# Mutations in a minibinder directed at an ABM domain-containing protein

The target was an ABM domain-containing protein from a Desulfobacteraceae bacterium.

Target sequence: MTVKILIKRQFKDGALKDAHEMLTQARINAMGFKGYISSETLSGCDNPNKVNVLSLWQNKEAWDLYAKSDVRKENENKYANVLENPTEYETFILGMQM

Starting binder sequence: SEEERRKKLRRYFIKGDKYAEENGFIPDHYHPIPDEDDDDPSVVLIDRRNGRAIVVKNGKIEVEPIKLV

Here is the predicted structure of the unmutated complex.
Amino acid sequence: MTVKILIKRQFKDGALKDAHEMLTQARINAMGFKGYISSETLSGCDNPNKVNVLSLWQNKEAWDLYAKSDVRKENENKYANVLENPTEYETFILGMQM
Amino acid sequence: SEEERRKKLRRYFIKGDKYAEENGFIPDHYHPIPDEDDDDPSVVLIDRRNGRAIVVKNGKIEVEPIKLV
């Protein structure tokens, strides 16, 4: 069942160049995994350091394999110092569950 | 192979992202698509603020207006 992941990040002031690099590398890495469909980048209207990503995957298993991969973890670790807090995740299916 | 297809998609995405940076695009949506003949995938970077899409296909870049329906 197709899932959409809300990836929530709060960057420190002055870190948006690093944020761009982090997100770019994350997208490149995700395209190497089966089940990746698309991603959409969102900036907070009143807070440009609040940068969320909506990522669409064919199923939760595909996302879980990517999310726990060394390549994903290494990118999160590389940029941990430019985040106010660790990256947060919320997982959704499309439509209402009946 | 699936591995070679994924490497091609990554290479195309890198090329498209570099093009966007050099030409003042700010993409907000990204996805791969298979080509029309299913022989070679392409990557699309969409810049909704500027109403344009960067399409990387066969290692070449085409800029198209986005079609909103």

Every structure and binding outcome described here came from computation, and none was measured experimentally.

1. The mutation p.Phe13Trp, in the binder's first helix, ranked worse than the starting design, which served as the first reference. Neither sequence could be placed on the target with confidence, so contacts could not explain the effect of the larger ring.

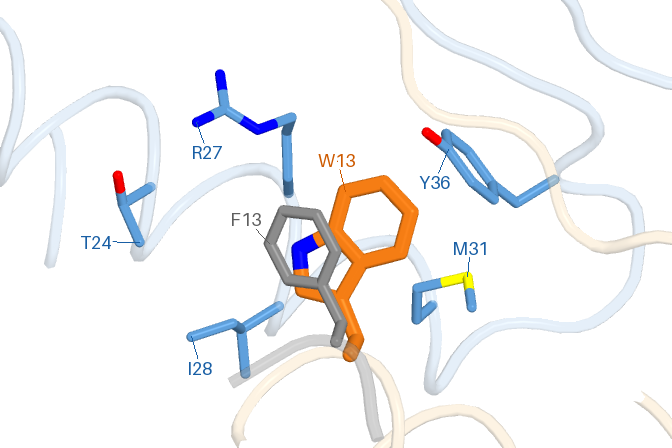
The p.Phe13Trp site near target Thr24, Arg27, Ile28 and Met31, with the old side chain gray, the new one orange and target residues blue. Throughout, dashed lines are the polar contacts of just the one model drawn; only those that persist from model to model count as bonds in the text.

2. In the binder's first strand, p.Tyr30Val left predicted affinity essentially unchanged and was not retained. Valine generally suits a β-strand, but the binding mode remained uncertain with either residue, so the comparison revealed little about this position.

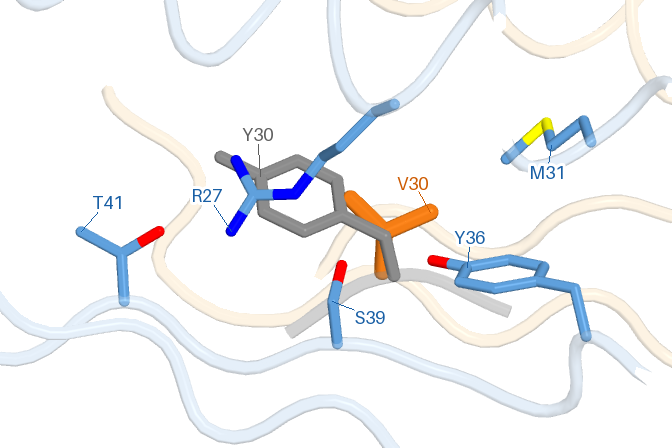
The p.Tyr30Val mutation with target Arg27, Met31, Tyr36, Ser39 and Thr41.

3. The combination of p.Phe13Ile, p.Asp17Lys and p.Pro32Trp was computed to be unfavorable and was discarded. It removed an aromatic ring and reversed a charge on the helix while adding bulk to the strand. No reliable complex emerged, and the effects could not be separated.

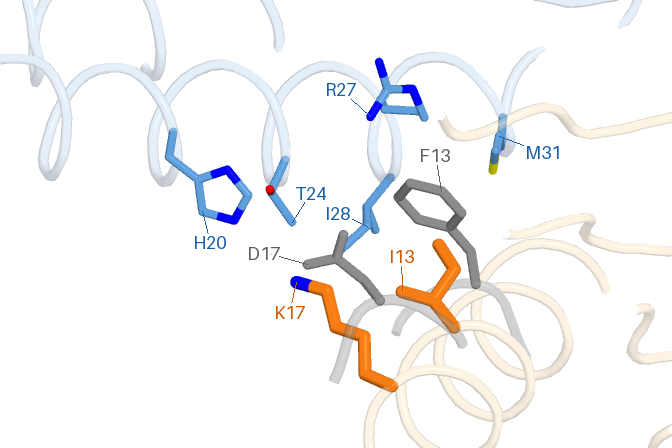
The p.Phe13Ile and p.Asp17Lys mutations with target His20, Thr24, Arg27, Ile28 and Met31.

4. With p.His29Ser in the first strand came a large predicted gain, and this design became the reference. The binder now adopted a defined position, with Ser29 resting against target Glu40 and neighboring Tyr30 forming a backbone hydrogen bond with target Ser39. The small serine may have let the two strands approach and pair where the histidine ring had hindered them.

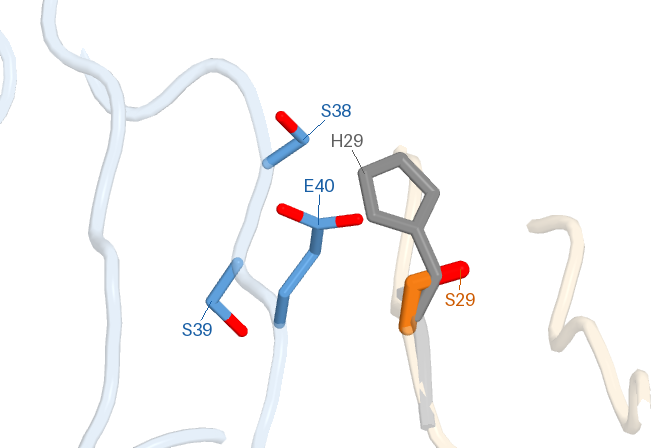
The p.His29Ser mutation beside target Ser38, Ser39 and Glu40.

5. Predicted affinity increased again with p.Arg10Gln in the first helix, and the mutation was carried forward. Arginine had simply lain against target Ile28. Glutamine hydrogen-bonded to the backbone of that residue and contacted target Met31 and Gly32. Its shorter, neutral amide probably suited the end of the target helix, where backbone carbonyls tend to be accessible.

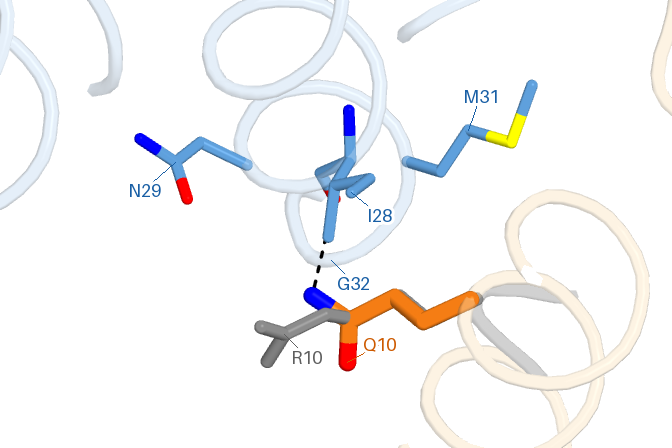
The p.Arg10Gln mutation with target Ile28, Asn29, Met31 and Gly32.

6. The p.Ser29Asn design was inferior by the score, so serine stayed. Asparagine only grazed target Ser39 and Glu40, replacing the closer fit of serine. Binder Arg48 gained a salt bridge to Glu40, but binder Asp28 also came near that like charge. The larger side chain appeared to rearrange this patch to its disadvantage.

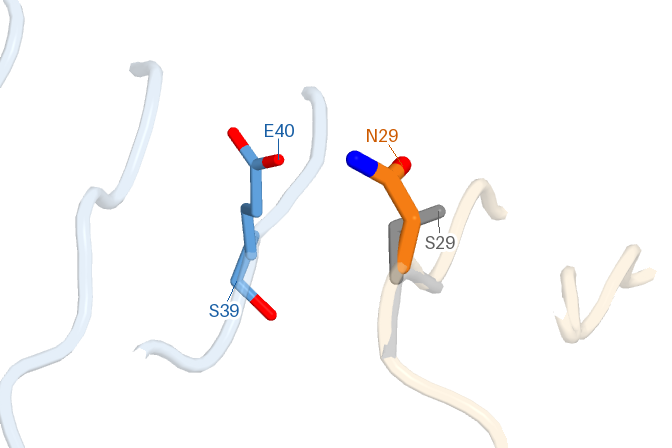
The p.Ser29Asn mutation beside target Ser39 and Glu40.

7. Together, the helix mutations p.Gln10Glu, p.Phe13Trp and p.Asp17Thr produced a large predicted loss and were dropped. In the reference, Gln10 bonded to the target backbone, Phe13 lay across target Thr24, Arg27, Ile28 and Met31, and Asp17 brushed Thr24. The variant had no dependable binding mode. Glutamate cannot donate a hydrogen bond as glutamine does, and tryptophan may have crowded the helix, but neither explanation was isolated here.

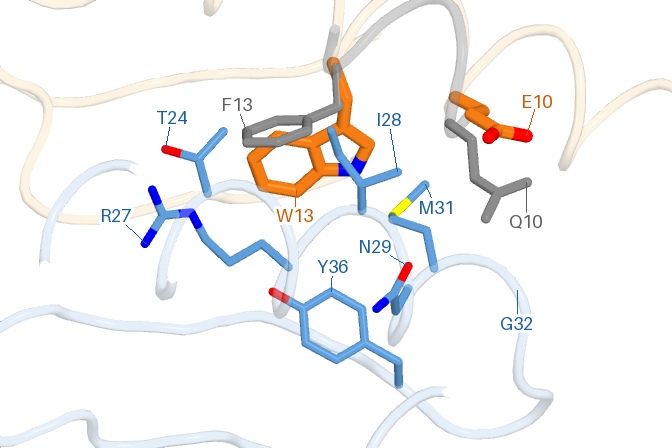
The p.Phe13Trp and p.Gln10Glu mutations with target Thr24, Arg27, Ile28, Met31 and Gly32.

8. The strand mutation p.Tyr30Ser ranked far worse, leaving the reference in place. Tyrosine had both leaned on and hydrogen-bonded to target Arg27 while its backbone paired with target Ser39. With serine, the binder could no longer be positioned reliably. The ring's broad surface against the arginine probably helped to hold the strand in place.

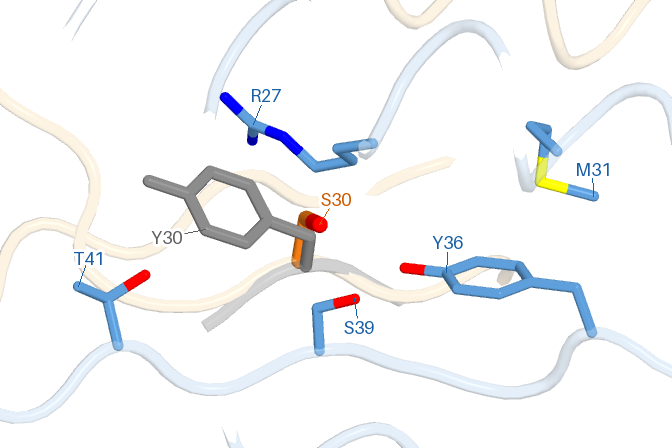
The p.Tyr30Ser mutation with target Arg27, Met31, Tyr36, Ser39 and Thr41.

9. One residue along, p.His31Leu decreased predicted affinity and was not kept. Leucine touched target Ser38 just as histidine had, but binder Ser29 lost its contact with target Glu40. These small differences offered no firm explanation for the decline.

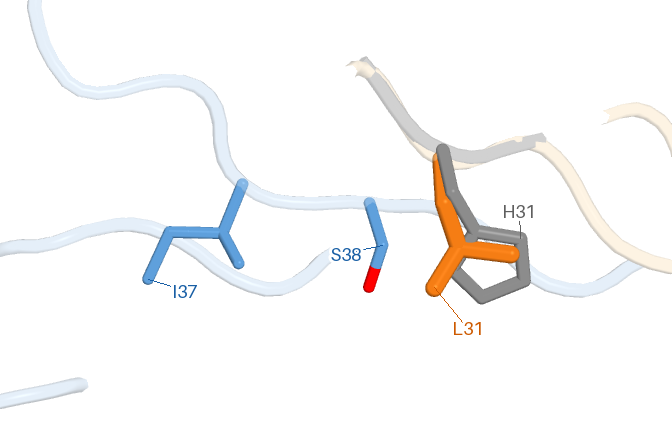
The p.His31Leu mutation beside target Ile37 and Ser38.

10. A design carrying p.Arg6Asn, p.Ile14Met and p.Tyr30Phe ranked level with the reference and did not replace it. Binder Arg6 had hydrogen-bonded to the backbone of target Gly32 and extended along Phe33 and Lys34, whereas the shorter asparagine reached only Gly32, which binder Gln10 ceased to touch. Met14 preserved the contact with target Ile28. Phe30 gave up the hydrogen bond to target Arg27 but kept the packing and strand pairing. The lost bonds may have mattered little, or opposing effects may have canceled.

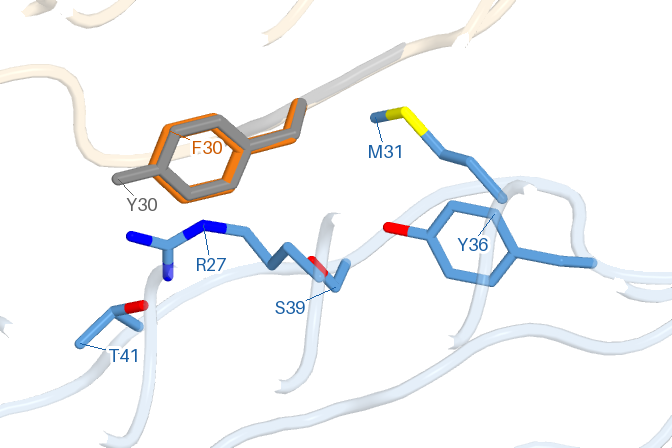
The p.Tyr30Phe mutation with target Arg27, Met31, Tyr36, Ser39 and Thr41.

11. The helix mutation p.Leu9Ile was computed to be favorable and gave a new reference. Leucine had scarcely reached target Met31, whereas isoleucine settled against it, although binder Pro32 lost contact with target Ile37. Moving the branch closer to the backbone apparently gave a better hydrophobic fit to the methionine without adding volume.

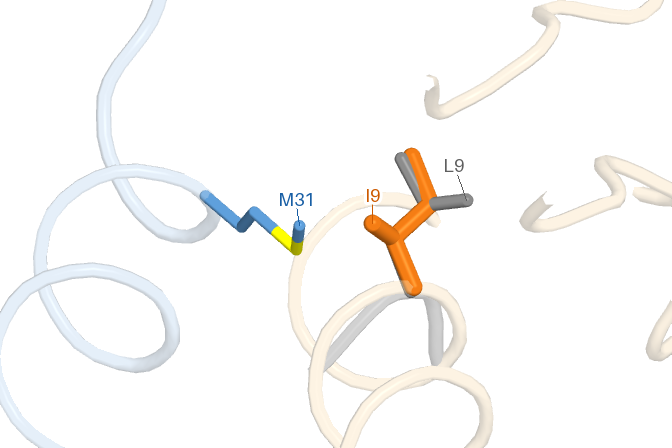
The p.Leu9Ile mutation beside target Met31.

12. A predicted loss followed p.Ser29Arg, and the reference stood. Despite its complementary charge, the new arginine only skimmed target Ser38, Ser39 and Glu40, and the salt bridge that appeared at Glu40 came from binder Arg48. Histidine, asparagine and arginine had all fared worse than serine, suggesting that compactness mattered more than charge here.

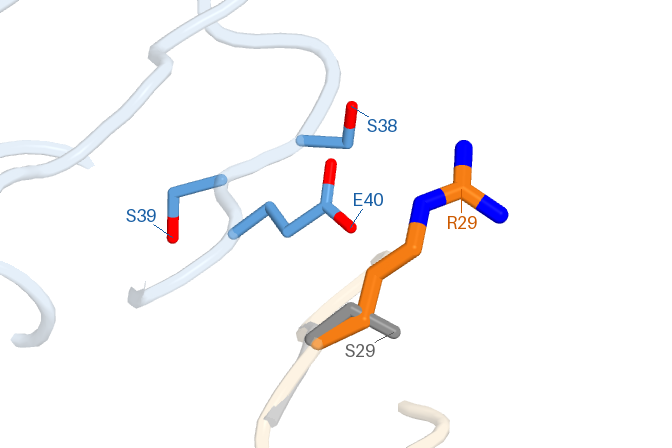
The p.Ser29Arg mutation beside target Ser38, Ser39 and Glu40.

13. The set p.Phe13Thr, p.Tyr30Glu and p.Pro32Val ranked worse and was set aside. Thr13 kept the contacts with target Arg27, Ile28 and Met31 but no longer reached Thr24. Glu30 preserved strand pairing, and both it and binder Asp17 formed salt bridges to Arg27. Val32 added a backbone hydrogen bond with target Ile37, and it and binder Val43 met Met31. However, binder Gln10 lost its backbone bond to Ile28 and its contacts with Met31 and Gly32. The new polar interactions seemingly did not compensate for the loss of the aromatic rings and the Gln10 contacts.

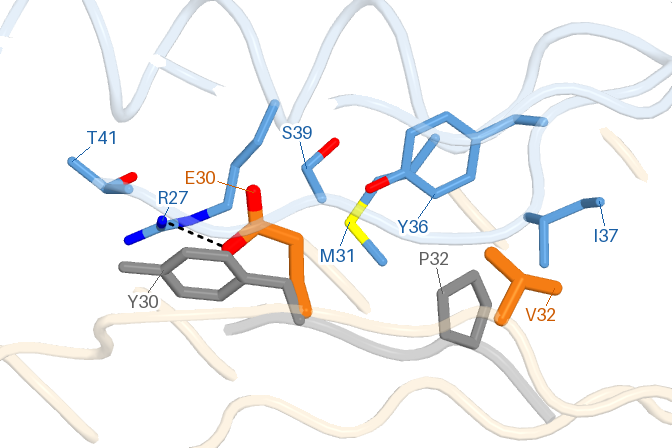
The p.Tyr30Glu and p.Pro32Val mutations with target Arg27, Met31, Tyr36, Ile37 and Ser39.

14. Predicted affinity fell sharply with p.Tyr30Gln, which was not adopted. The tyrosine's contacts with target Arg27 and Ser39 gave way to an uncertain binding mode, as they had with serine. Glutamine could offer hydrogen bonds, but it lacked both a flat ring and the negative charge that may have kept glutamate engaged with Arg27.

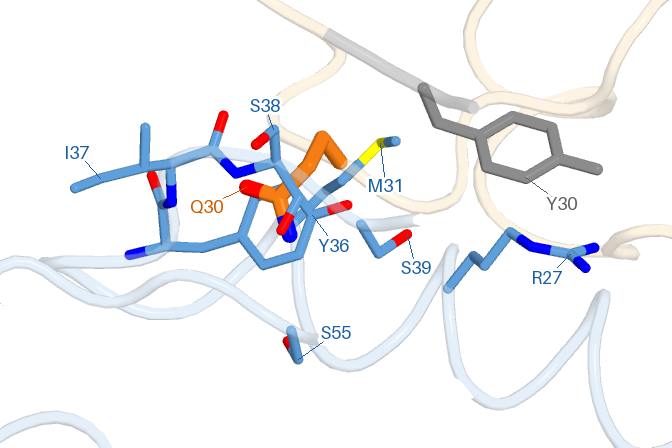
The p.Tyr30Gln variant laid onto the reference's pose, with target Arg27, Met31, Tyr36 and Ser39.

15. On its own, p.Pro32Val in the first strand was computed to be neutral, and proline was retained. Valine kept the contact with target Tyr36, added Met31 and, having the backbone NH that proline lacks, hydrogen-bonded to Ile37. Binder Tyr30 gained a backbone hydrogen bond to Tyr36 and, with Val43, reached Met31, while binder Gln10 withdrew from Met31 and Gly32. Gains along the strand thus seemed to be offset at the helix. The result also pointed to the other mutations as the likelier source of the loss in design 13.

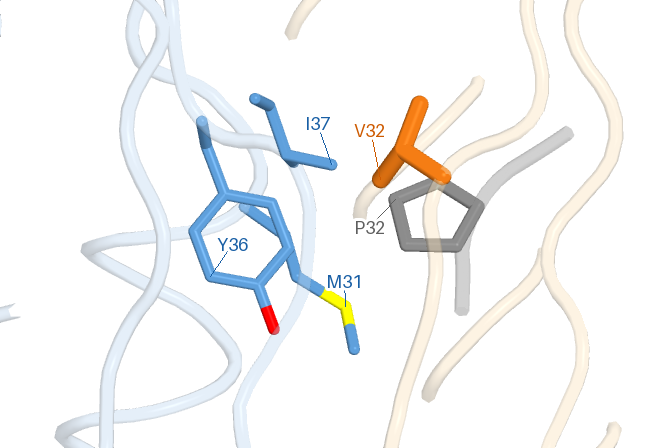
The p.Pro32Val mutation with target Met31, Tyr36 and Ile37.

16. The design combining p.Asp17Ala, p.Tyr30Phe and p.Ser42Ala was superior by the score, and all three mutations entered the reference. Ala17, like aspartate, only brushed target Thr24, and position 42 in the second strand made no lasting target contact in either form. Phe30 kept the packing on target Arg27 and the pairing with Ser39, without tyrosine's hydrogen bond. Elsewhere, binder Glu21 came against target His20 and hydrogen-bonded to it, and binder Pro32 regained target Ile37. A subtle reseating of the binder may have been responsible, but no single mutation could be credited.

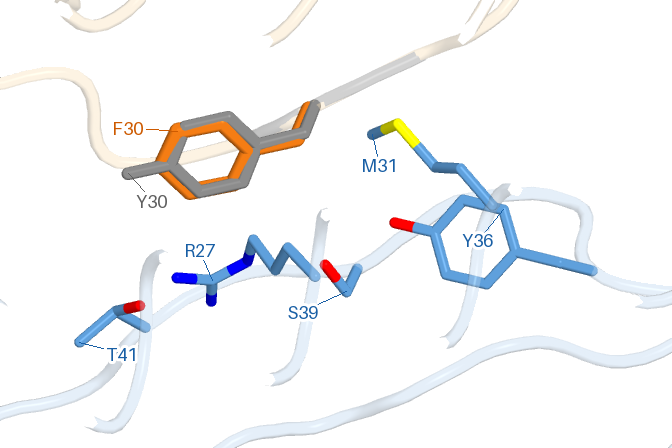
The p.Tyr30Phe mutation with target Arg27, Met31, Tyr36, Ser39 and Thr41.

17. Repeated in this background, p.Pro32Val made no appreciable difference to predicted affinity and was left out. Valine again touched target Met31 and Tyr36 and paired with the backbone of Ile37, while binder Phe30 gained a backbone hydrogen bond to Tyr36. In exchange, binder Arg6 lost its bond to target Gly32, and binder Glu21 no longer packed against His20. Extended strand pairing once more appeared to come at the helix's expense.

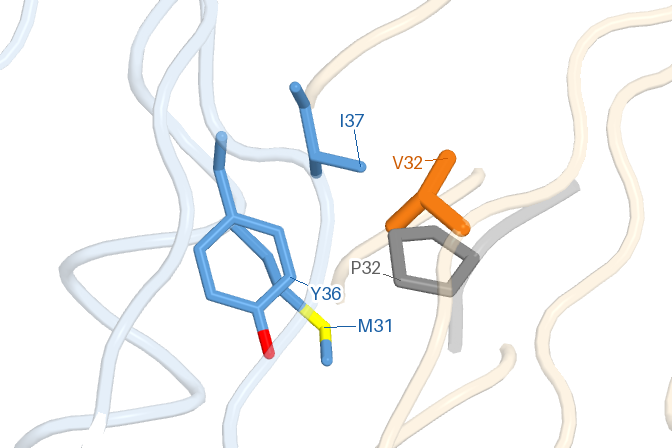
The p.Pro32Val mutation with target Met31, Tyr36 and Ile37.

18. The strand mutation p.His31Ile ranked alongside the reference, which was retained. Isoleucine maintained the contact with target Ser38, and binder Phe30 gained a backbone hydrogen bond to Tyr36, but binder Ser29 and Pro32 lost Glu40 and Ile37, respectively. Since leucine had also cost the Ser29 contact, that loss alone could not account for its poorer result. Isoleucine's greater preference for β-strands might have contributed, although the backgrounds differed.

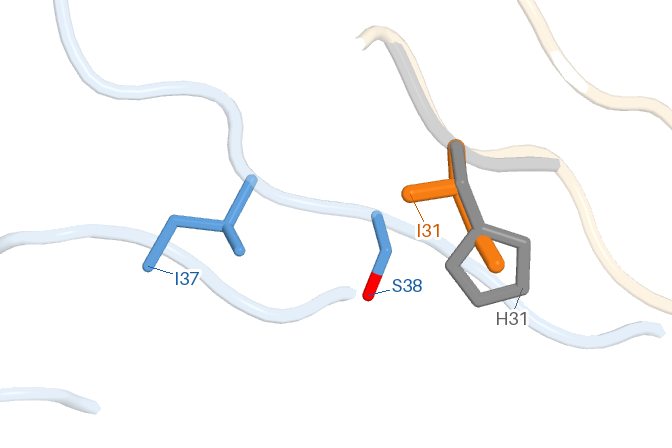
The p.His31Ile mutation beside target Ile37 and Ser38.

19. Combining p.Arg6Glu, p.Glu21Leu and p.Phe30Met was computed to be strongly unfavorable, and the design was rejected. Glu6 lost arginine's backbone bond to target Gly32 and only grazed Lys34 and Gln58. Leu21 gave up the hydrogen bond to target His20 and hardly reached Thr24. Met30 kept Arg27 and the Ser39 pairing and added Met31, but the binder shifted. Its Phe13, Ala17 and Ile26 found target Tyr36, Met31 and His20, respectively, while Ile9 and Gln10 left Met31 and Gln10 lost its bond to Ile28. Removing polar anchors at both ends of the helix may have let it slide, although the loss of the ring could also have contributed.

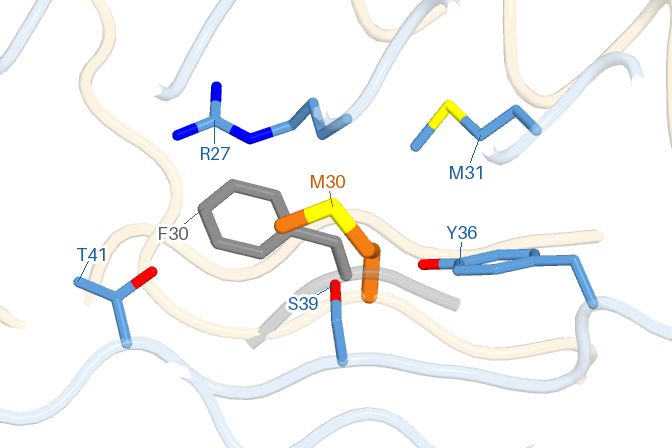
The p.Phe30Met mutation with target Arg27, Met31, Tyr36, Ser39 and Thr41.

Design 16 was the best overall, with a confidently modelled interface and a large predicted gain over the start. It carried p.Leu9Ile, p.Arg10Gln, p.Asp17Ala, p.His29Ser, p.Tyr30Phe and p.Ser42Ala.

Final binder sequence: SEEERRKKIQRYFIKGAKYAEENGFIPDSFHPIPDEDDDDPAVVLIDRRNGRAIVVKNGKIEVEPIKLV

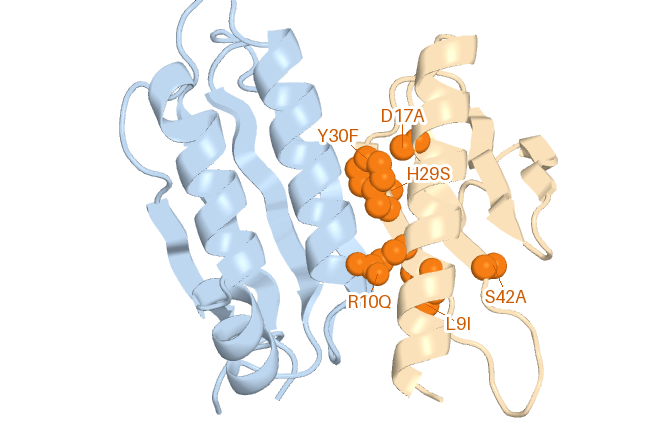
The whole final complex, with the target pale blue, the binder pale orange and side chains that differ from the start shown as orange spheres.

The predictions favored a binder that engaged the target's helix and adjacent strand together. Along the target strand, binder residues 28 and 30 paired through their backbones with Thr41 and Ser39. A small serine was preferred at position 29, facing Glu40, and an aromatic ring at position 30, against Arg27, where the tyrosine hydroxyl appeared dispensable. Histidine or isoleucine served at position 31 beside Ser38, and proline or valine at position 32 beside Tyr36.

On the binder helix, the predictions favored isoleucine at position 9 against target Met31 and glutamine at position 10 bonding to the backbone of Ile28. Phe13 and Ile14 supplied hydrophobic cover for the target helix around Ile28, flanked by Arg6 at target Gly32 and Glu21 at target His20, although the individual worth of these residues was less clearly established.

The predictions argued against bulkier residues at position 29, serine or glutamine at position 30, and leucine at position 31. Designs that replaced Phe13, or changed Arg6, Glu21 and Phe30 together, also ranked worse. Added salt bridges and longer strand pairing brought no predicted gain when contacts elsewhere were weakened.